# An antibody Fv against a bacterial cupin

The starting design was an antibody Fv set mainly against the loops of a bacterial cupin type-2 domain-containing protein.

Target: MSDAKVVRLEDTEVVPFGPLAHYQPIIGDDEGTTPIRTGIQTSQPGYEAPLHSHPYLEILHILDGTAEAWFEGHEDRKVLLRKGDTIALPPGVPHSFRVVGDEVLRLLGTHVSPRRIVAYRDGGPTDGRGYRVDDSETPGPDRS

Starting design: VH: QITLKESGPTLVKPTQTLTLTCTFSGFLLSLSLVDVSWIRQPPGKALEWLASIFFLNWKFYNPSLKSRLTVTKDTSKNQVVLTMTNMDPVDTATYYCARIEDFALAYWGQGTLVTVSS VL: DIQMTQSPSSLSTSVGDRVTITCRASQDVPDVLAWYQQKPGKAPKLLIYDFDKLHSGVASRFSGSGSGTDFTFTISSLQPEDVATYFCQQTTDLPYTFGQGTKLEIK

This is the structural model for those sequences.
Amino acid sequence: MSDAKVVRLEDTEVVPFGPLAHYQPIIGDDEGTTPIRTGIQTSQPGYEAPLHSHPYLEILHILDGTAEAWFEGHEDRKVLLRKGDTIALPPGVPHSFRVVGDEVLRLLGTHVSPRRIVAYRDGGPTDGRGYRVDDSETPGPDRS
Amino acid sequence: QITLKESGPTLVKPTQTLTLTCTFSGFLLSLSLVDVSWIRQPPGKALEWLASIFFLNWKFYNPSLKSRLTVTKDTSKNQVVLTMTNMDPVDTATYYCARIEDFALAYWGQGTLVTVSS
Amino acid sequence: DIQMTQSPSSLSTSVGDRVTITCRASQDVPDVLAWYQQKPGKAPKLLIYDFDKLHSGVASRFSGSGSGTDFTFTISSLQPEDVATYFCQQTTDLPYTFGQGTKLEIK
Repeated sequence: MSDAKVVRLEDTEVVPFGPLAHYQPIIGDDEGTTPIRTGIQTSQPGYEAPLHSHPYLEILHILDGTAEAWFEGHEDRKVLLRKGDTIALPPGVPHSFRVVGDEVLRLLGTHVSPRRIVAYRDGGPTDGRGYRVDDSETPGPDRS
Repeated sequence: QITLKESGPTLVKPTQTLTLTCTFSGFLLSLSLVDVSWIRQPPGKALEWLASIFFLNWKFYNPSLKSRLTVTKDTSKNQVVLTMTNMDPVDTATYYCARIEDFALAYWGQGTLVTVSS
Repeated sequence: DIQMTQSPSSLSTSVGDRVTITCRASQDVPDVLAWYQQKPGKAPKLLIYDFDKLHSGVASRFSGSGSGTDFTFTISSLQPEDVATYFCQQTTDLPYTFGQGTKLEIK
């Protein structure tokens, strides 16, 4: 297995997703050299993802805890996801999820894209790596 | 070389159902992670997205036309089919199929003009 | 739905001139914006994807820039063969939407 690429979670960058969550990218790079990107999101009770979409397929696999997910306009049709469950989220459809109960949610996210691209419904900007930023303090890299 | 070709009637009467077929050459739908869209363009007007079928068989439709549209994929024939019910003269347009690549419509068919008149 | 508004709707200029066309989205479209060229009687041709990336085989005089809601398409030096209608498009959210087009002519 000398040619395998091993990424150890404890060695990964930790990207804050507000006070209740963080994200650790695993497969992927800033140059977009991988056809997919993976990462682990850890979310505390009370976390709710901002409503967002991707132009590509996203797959979420629940490692620990419980979440519920929904599409914009279909909040009456939420899907409960527990450890071992997988949801596939179609391109171009805004969605969200929240932590259910008192346990920490951990999930493996897969983005079928060489770049992280997120469109937030509230119009919040992203940096050149596709992470949410505050317009007043850390503008994204120049894309031109 | 990747090519797409639309086929179907060029003249349709009001209230009839339009069926258009997009045939692909240069790749196989059964072996490819390919998303396909249907777009129309009324003469002298803007392009309008009608429907997409994604490689996991998700089907999405323009909300203003959703009740009238059906898109299907026949991998054995290497085809995608659009059906549009209750045609009206305002639906007169050139209809295109296109393949998505890098989140853009990179490959287009030549288009087929469909005229709806009595 | 994300509305795409192009300006100008038409433009008449001279060979060799710099051409600028703008596209504004009603909501942020992070990097997922395309530009197409359409000549009369032909299907659209993809020129720019991911707001600033040239599609394969496209001349280097074409470029894209922008961010957020505001995007610009530029022809650095207009050529006679560039007479066409140009469209922007977003694929961030369904329904996919196009700008209404900019008709480019030579004086």

Numbering is sequential along each chain, and residues given without a chain belong to the target. Heavy-chain Trp58 lay across Leu57 and Ala88 through Pro91. The light chain covered Pro55, Ile117 and Ala119 and formed salt bridges with Arg115 and Arg121. All structures and outcomes here come from computation, not measurement.

## Heavy-chain L33E and light-chain P30V

Heavy-chain Leu33 had no steady contact, while light-chain Pro30 rested on Ile117 and Ala119. Predicted affinity increased, and this mutant became the reference, the design carried forward. Valine kept proline's partners and glutamate found none, so the contacts leave the gain unexplained.

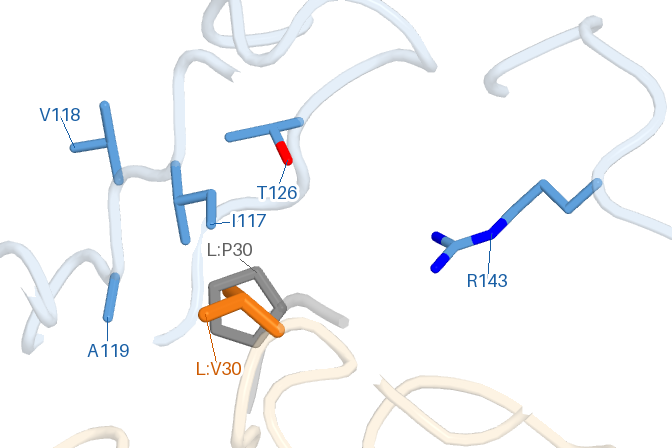
Light-chain P30V near Ile117 and Ala119, with the old side chain gray, the new orange and the target blue. Here and below, any dashes link polar atoms that lie close in one sampled model; some don't hold up in repeat predictions, and the text doesn't count them.

## Heavy-chain W58I and light-chain Q27E, V32F, T91L

Heavy-chain Trp58 spanned the patch around Leu89. Light-chain Val32 touched Pro55 and Ile117, while light-chain Gln27 and Thr91 grazed Arg121 and Pro55, respectively. The mutant was far inferior by the score and was dropped. Its pose changed, with isoleucine missing Leu89 through Pro91 and phenylalanine also reaching Ser53, His54 and Ala119. Losing the broad indole while adding bulk elsewhere may have shifted the Fv.

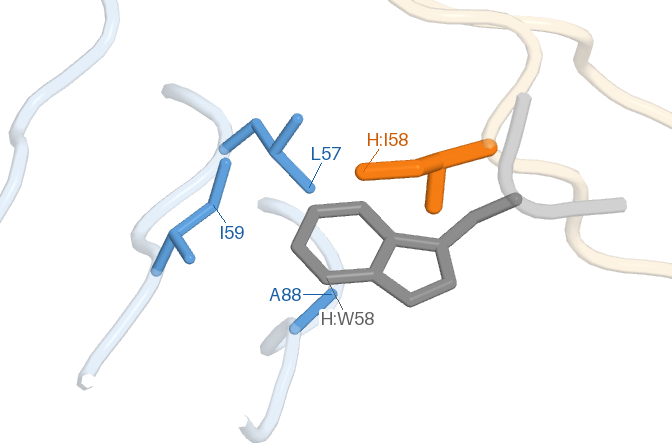
Heavy-chain W58I near Leu57, Ile59 and Ala88, with the old binder overlaid on the new pose.

## Heavy-chain L31S, S32P, F54D and light-chain T91G

Heavy-chain Phe54 sat against Pro91, light-chain Thr91 brushed Pro55, and the other two had no regular partner. Predicted affinity decreased sharply, so the reference stood. Aspartate left Pro91, and heavy-chain Phe55 lost Leu57. A carboxylate is probably a poor substitute for an aromatic face against proline.

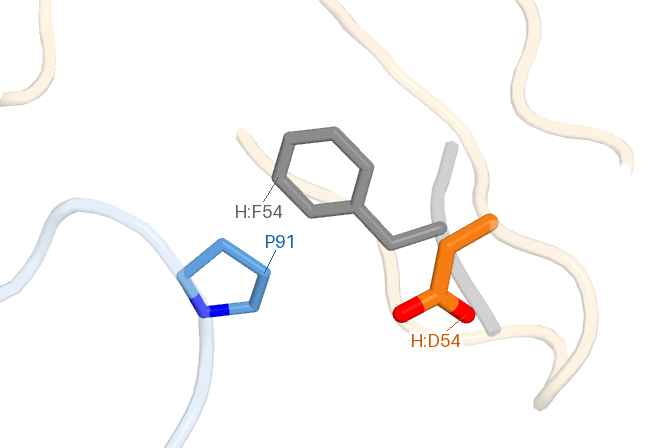
Heavy-chain F54D beside Pro91.

## Light-chain V30L, T92H

Light-chain Val30 contacted Ile117 and Ala119, and light-chain Thr92 skimmed Ser53 through Pro55, Gly92 and Ala119. By the score, this pair was inferior to the reference. Histidine met Ala119 and backbone hydrogen bonds to Arg115 appeared, but light-chain Asp93 and Leu94 lost their hydrogen bonds to Ser53 and Gly92. The larger residues may have displaced that loop.

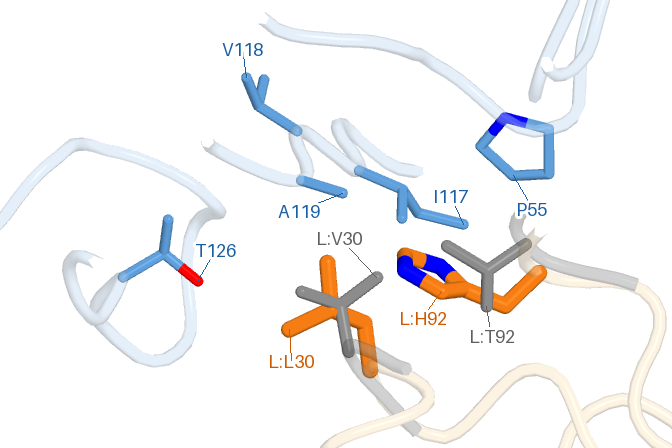
Light-chain V30L and T92H near Pro55, Ile117 and Ala119.

## Heavy-chain V36A and light-chain T92I

Heavy-chain Val36 lacked a stable contact, and light-chain Thr92 still only skimmed the target. The mutant proved superior by the score and became the reference. Isoleucine settled against Pro55 and Ala119, while alanine engaged nothing. Better nonpolar packing is a plausible cause, although neither mutation was tested alone.

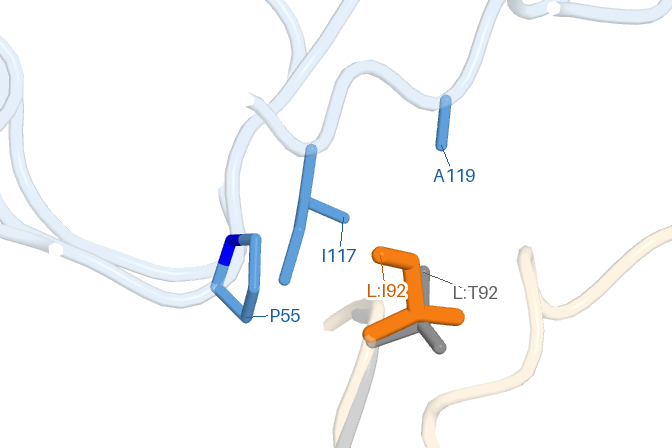
Light-chain T92I near Pro55, Ile117 and Ala119.

## Light-chain T91S, L94F

Light-chain Thr91 lightly touched Pro55, and light-chain Leu94 lay on Gly92 with their backbones hydrogen-bonded. Predicted affinity decreased, and neither mutation was kept. Phenylalanine still touched Gly92, but the backbone bond disappeared, as did the bond from light-chain Asp93 to Ser53. The ring may have been too bulky for a close approach.

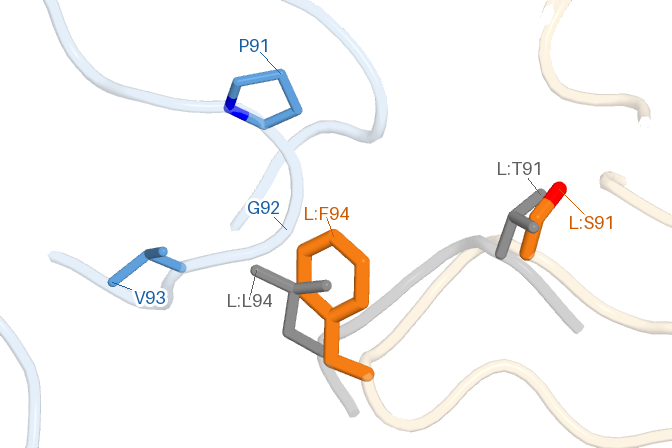
Light-chain L94F and T91S with Pro91, Gly92 and Val93.

## Light-chain D93E, L94V

Light-chain Asp93 bonded to Ser53 and paired with Arg121, and light-chain Leu94 held Gly92. Predicted affinity was essentially unchanged, leaving the reference in place. Glutamate retained the salt bridge and traded Ser53 for Pro94, but approached the negative Glu72. Valine kept only the backbone bond. Gains and losses perhaps cancelled.

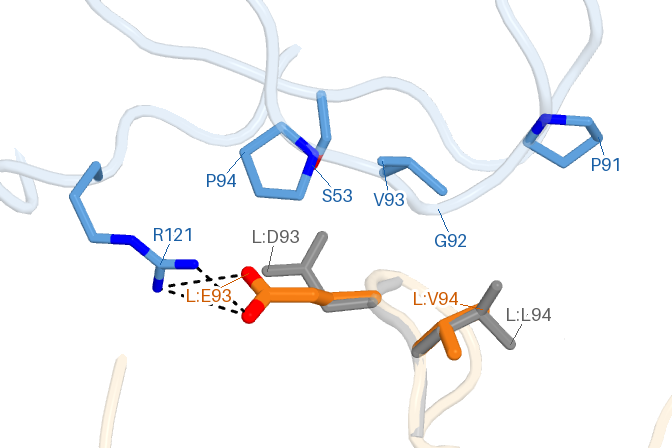
Light-chain D93E and L94V near Ser53, Gly92, Pro94 and Arg121.

## Light-chain V30I, V32W, D50E, I92V

Light-chain Val30, Val32 and Ile92 together covered Pro55, Ile117 and Ala119, while light-chain Asp50 paired with Arg115. The score placed this mutant far below the reference. It could not be positioned reliably, so its contacts are unknown, and crowding by tryptophan is only a guess.

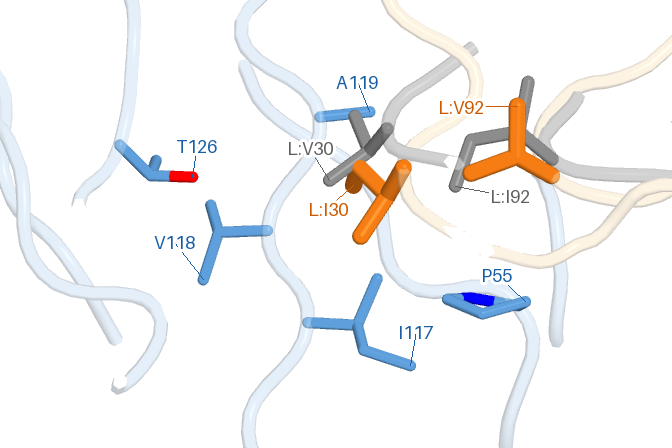
Light-chain V30I and I92V with Pro55, Ile117 and Ala119.

## Heavy-chain I100T and light-chain F51A, I92M, D93E

Heavy-chain Ile100 and light-chain Phe51 had no consistent partners. Light-chain Ile92 touched Pro55 and Ala119, and light-chain Asp93 engaged Ser53 and Arg121. Predicted affinity increased, and all four mutations entered the reference.

Methionine additionally reached His54, Ile117 and Val118, while glutamate again met Pro94 and Arg121 near Glu72. Light-chain Gln27 gained a hydrogen bond to Arg121 and light-chain Asp31 a salt bridge to Arg115, though the positive light-chain Lys53 also neared Arg115. Flexible methionine may fit this surface better, but its contribution was not isolated.

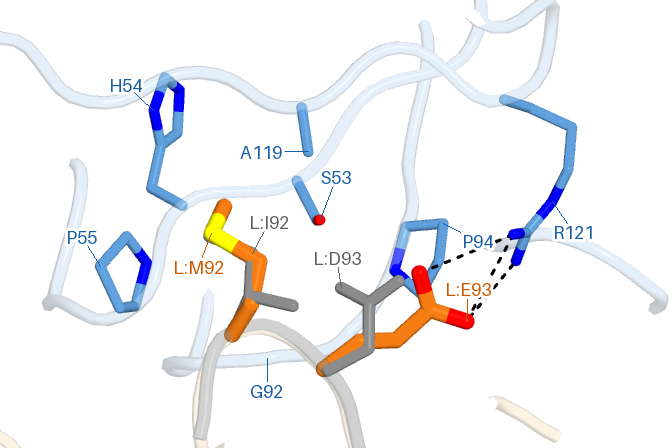
Light-chain I92M and D93E near His54, Pro55, Pro94 and Arg121.

## Light-chain D28G, D31K, D50L, M92R

Light-chain Asp28 grazed Ala119 and Gly124, light-chain Asp31 and Asp50 paired with Arg115, and light-chain Met92 spanned His54, Pro55 and Ile117 through Ala119. A large decrease in predicted affinity ruled this mutant out. Both bridges to Arg115 vanished, and the new arginine packed only against Ala119, close to Arg121. Added positive charge probably suited this arginine-bearing surface poorly.

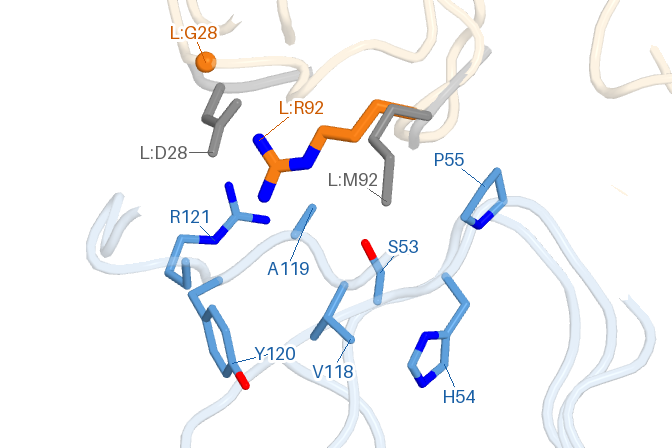
Light-chain M92R and D28G near Pro55, Ala119 and Arg121.

## Light-chain D50E, L94I

Light-chain Asp50 bridged to Arg115, and light-chain Leu94 held Gly92. The mutant scored about level with the reference, which was retained. The salt bridge, packing and backbone bond all survived, suggesting that both positions tolerate conservative changes.

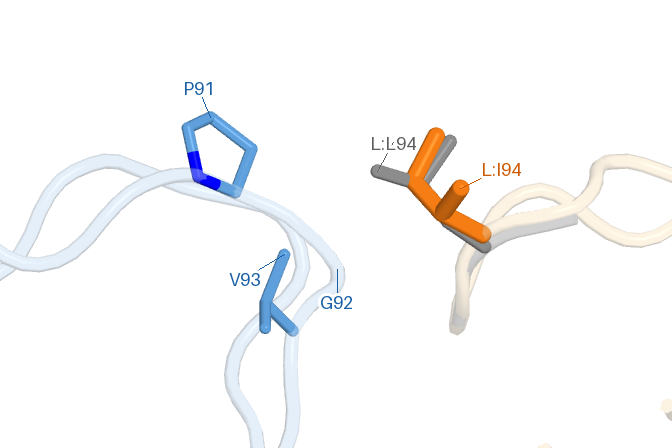
Light-chain L94I beside Pro91, Gly92 and Val93.

## Light-chain V32F, M92R

Light-chain Val32 and Met92 shared Pro55 and Ile117, with the methionine also covering His54, Val118 and Ala119. The result was far inferior to the reference by the score. Phenylalanine kept valine's partners, but arginine hydrogen-bonded to Ser53 and gave up Pro55, Ile117 and Val118. Heavy-chain Phe103 also lost Ile117. New polar bonds apparently could not repay the lost packing, though either mutation could be responsible.

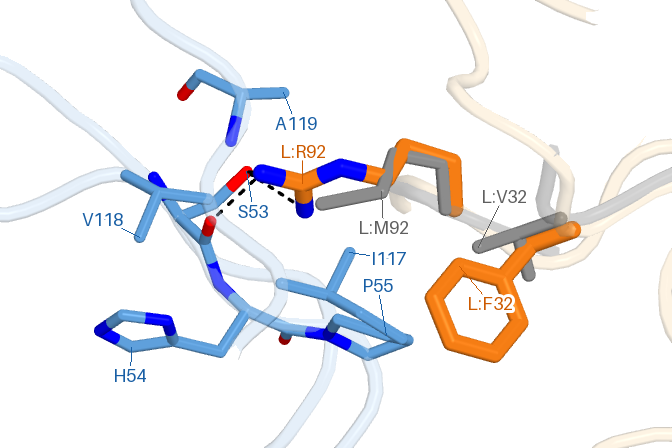
Light-chain M92R and V32F near Ser53, Pro55 and Ile117.

## Light-chain V30Y, E93W

Light-chain Val30 rested on Ile117 and Ala119, and light-chain Glu93 engaged Pro94 and Arg121. Predicted affinity decreased steeply, and the reference stayed. Tryptophan spread from Ser53 to Arg121 without a salt bridge, tyrosine missed Ile117, and light-chain Met92 lost Val118. Broader contact seemingly mattered less than charge pairing and fit.

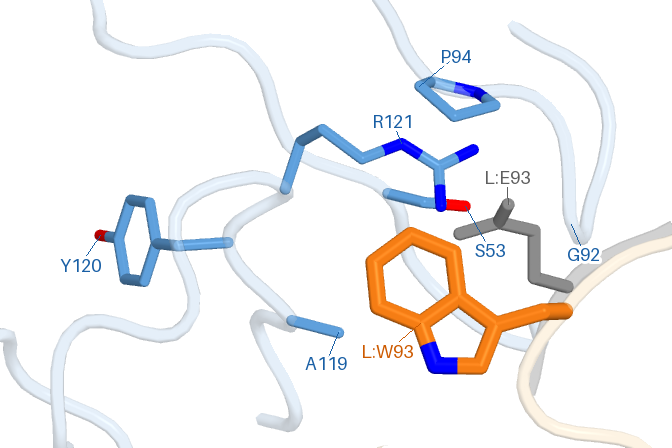
Light-chain E93W near Ser53, Pro94, Tyr120 and Arg121.

## Heavy-chain W58F and light-chain Q27K, E93L, L94A

Heavy-chain Trp58 covered Leu57 and Ala88 through Pro91, light-chain Gln27 and Glu93 engaged Arg121, and light-chain Leu94 held Gly92. Inferior by the score, the mutant was set aside. Phenylalanine reached only Ala88 and Pro90, alanine kept just the backbone bond, and Arg121 faced a lysine instead of its polar partners. Both reduced packing and repulsion may have contributed.

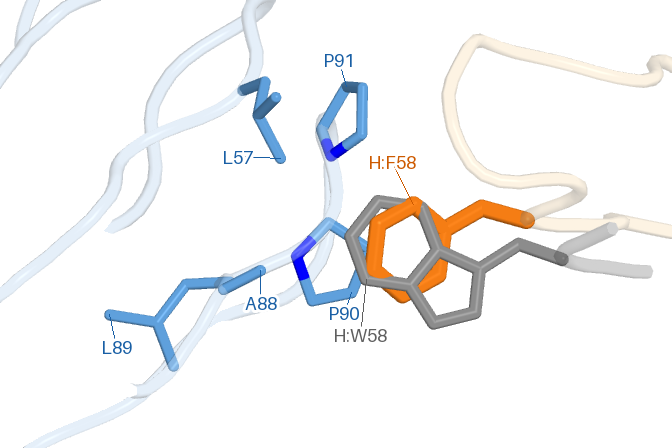
Heavy-chain W58F near Leu57 and Ala88 through Pro91.

## The final design

The best design combined heavy-chain L33E, V36A and I100T with light-chain P30V, F51A, T92M and D93E. It was far superior to the start by the score, and its interface was predicted with confidence.

Final design: VH: QITLKESGPTLVKPTQTLTLTCTFSGFLLSLSEVDASWIRQPPGKALEWLASIFFLNWKFYNPSLKSRLTVTKDTSKNQVVLTMTNMDPVDTATYYCARTEDFALAYWGQGTLVTVSS VL: DIQMTQSPSSLSTSVGDRVTITCRASQDVVDVLAWYQQKPGKAPKLLIYDADKLHSGVASRFSGSGSGTDFTFTISSLQPEDVATYFCQQTMELPYTFGQGTKLEIK

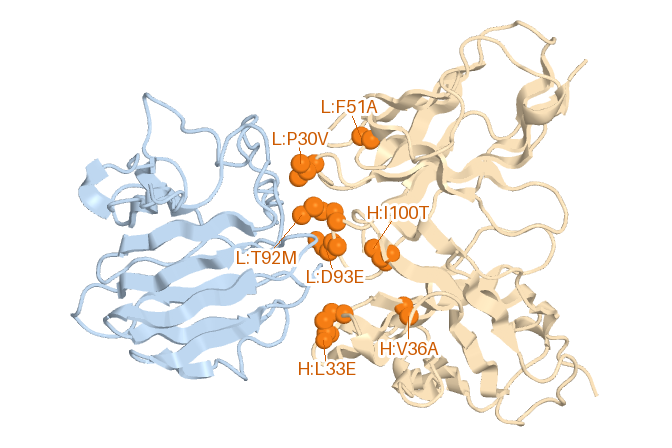
The final complex, with the target pale blue, the binder pale orange and the changed side chains as orange spheres.

## What this target wants

The predictions favored an aromatic heavy-chain surface: tryptophan at 58 and phenylalanines at 54, 55 and 60 around Leu57, Pro90 and Pro91, with another at 103 by Pro55. Of these, only 54 and 58 were varied.

On the light chain, they favored valines at 30 and 32 and a nonpolar residue such as methionine at 92, covering Pro55 and Ile117 through Ala119. Acids at light-chain 31, 50 and 93 complemented Arg115 and Arg121, and leucine or isoleucine at light-chain 94 preserved both packing and the backbone bond with Gly92.

Because mutations came in groups, the warnings are inferences. The predictions disfavored shrinking heavy-chain 54 or 58, placing aromatic rings at light-chain 30, 32 or 92 through 94, and adding positive charge opposite the target's arginines.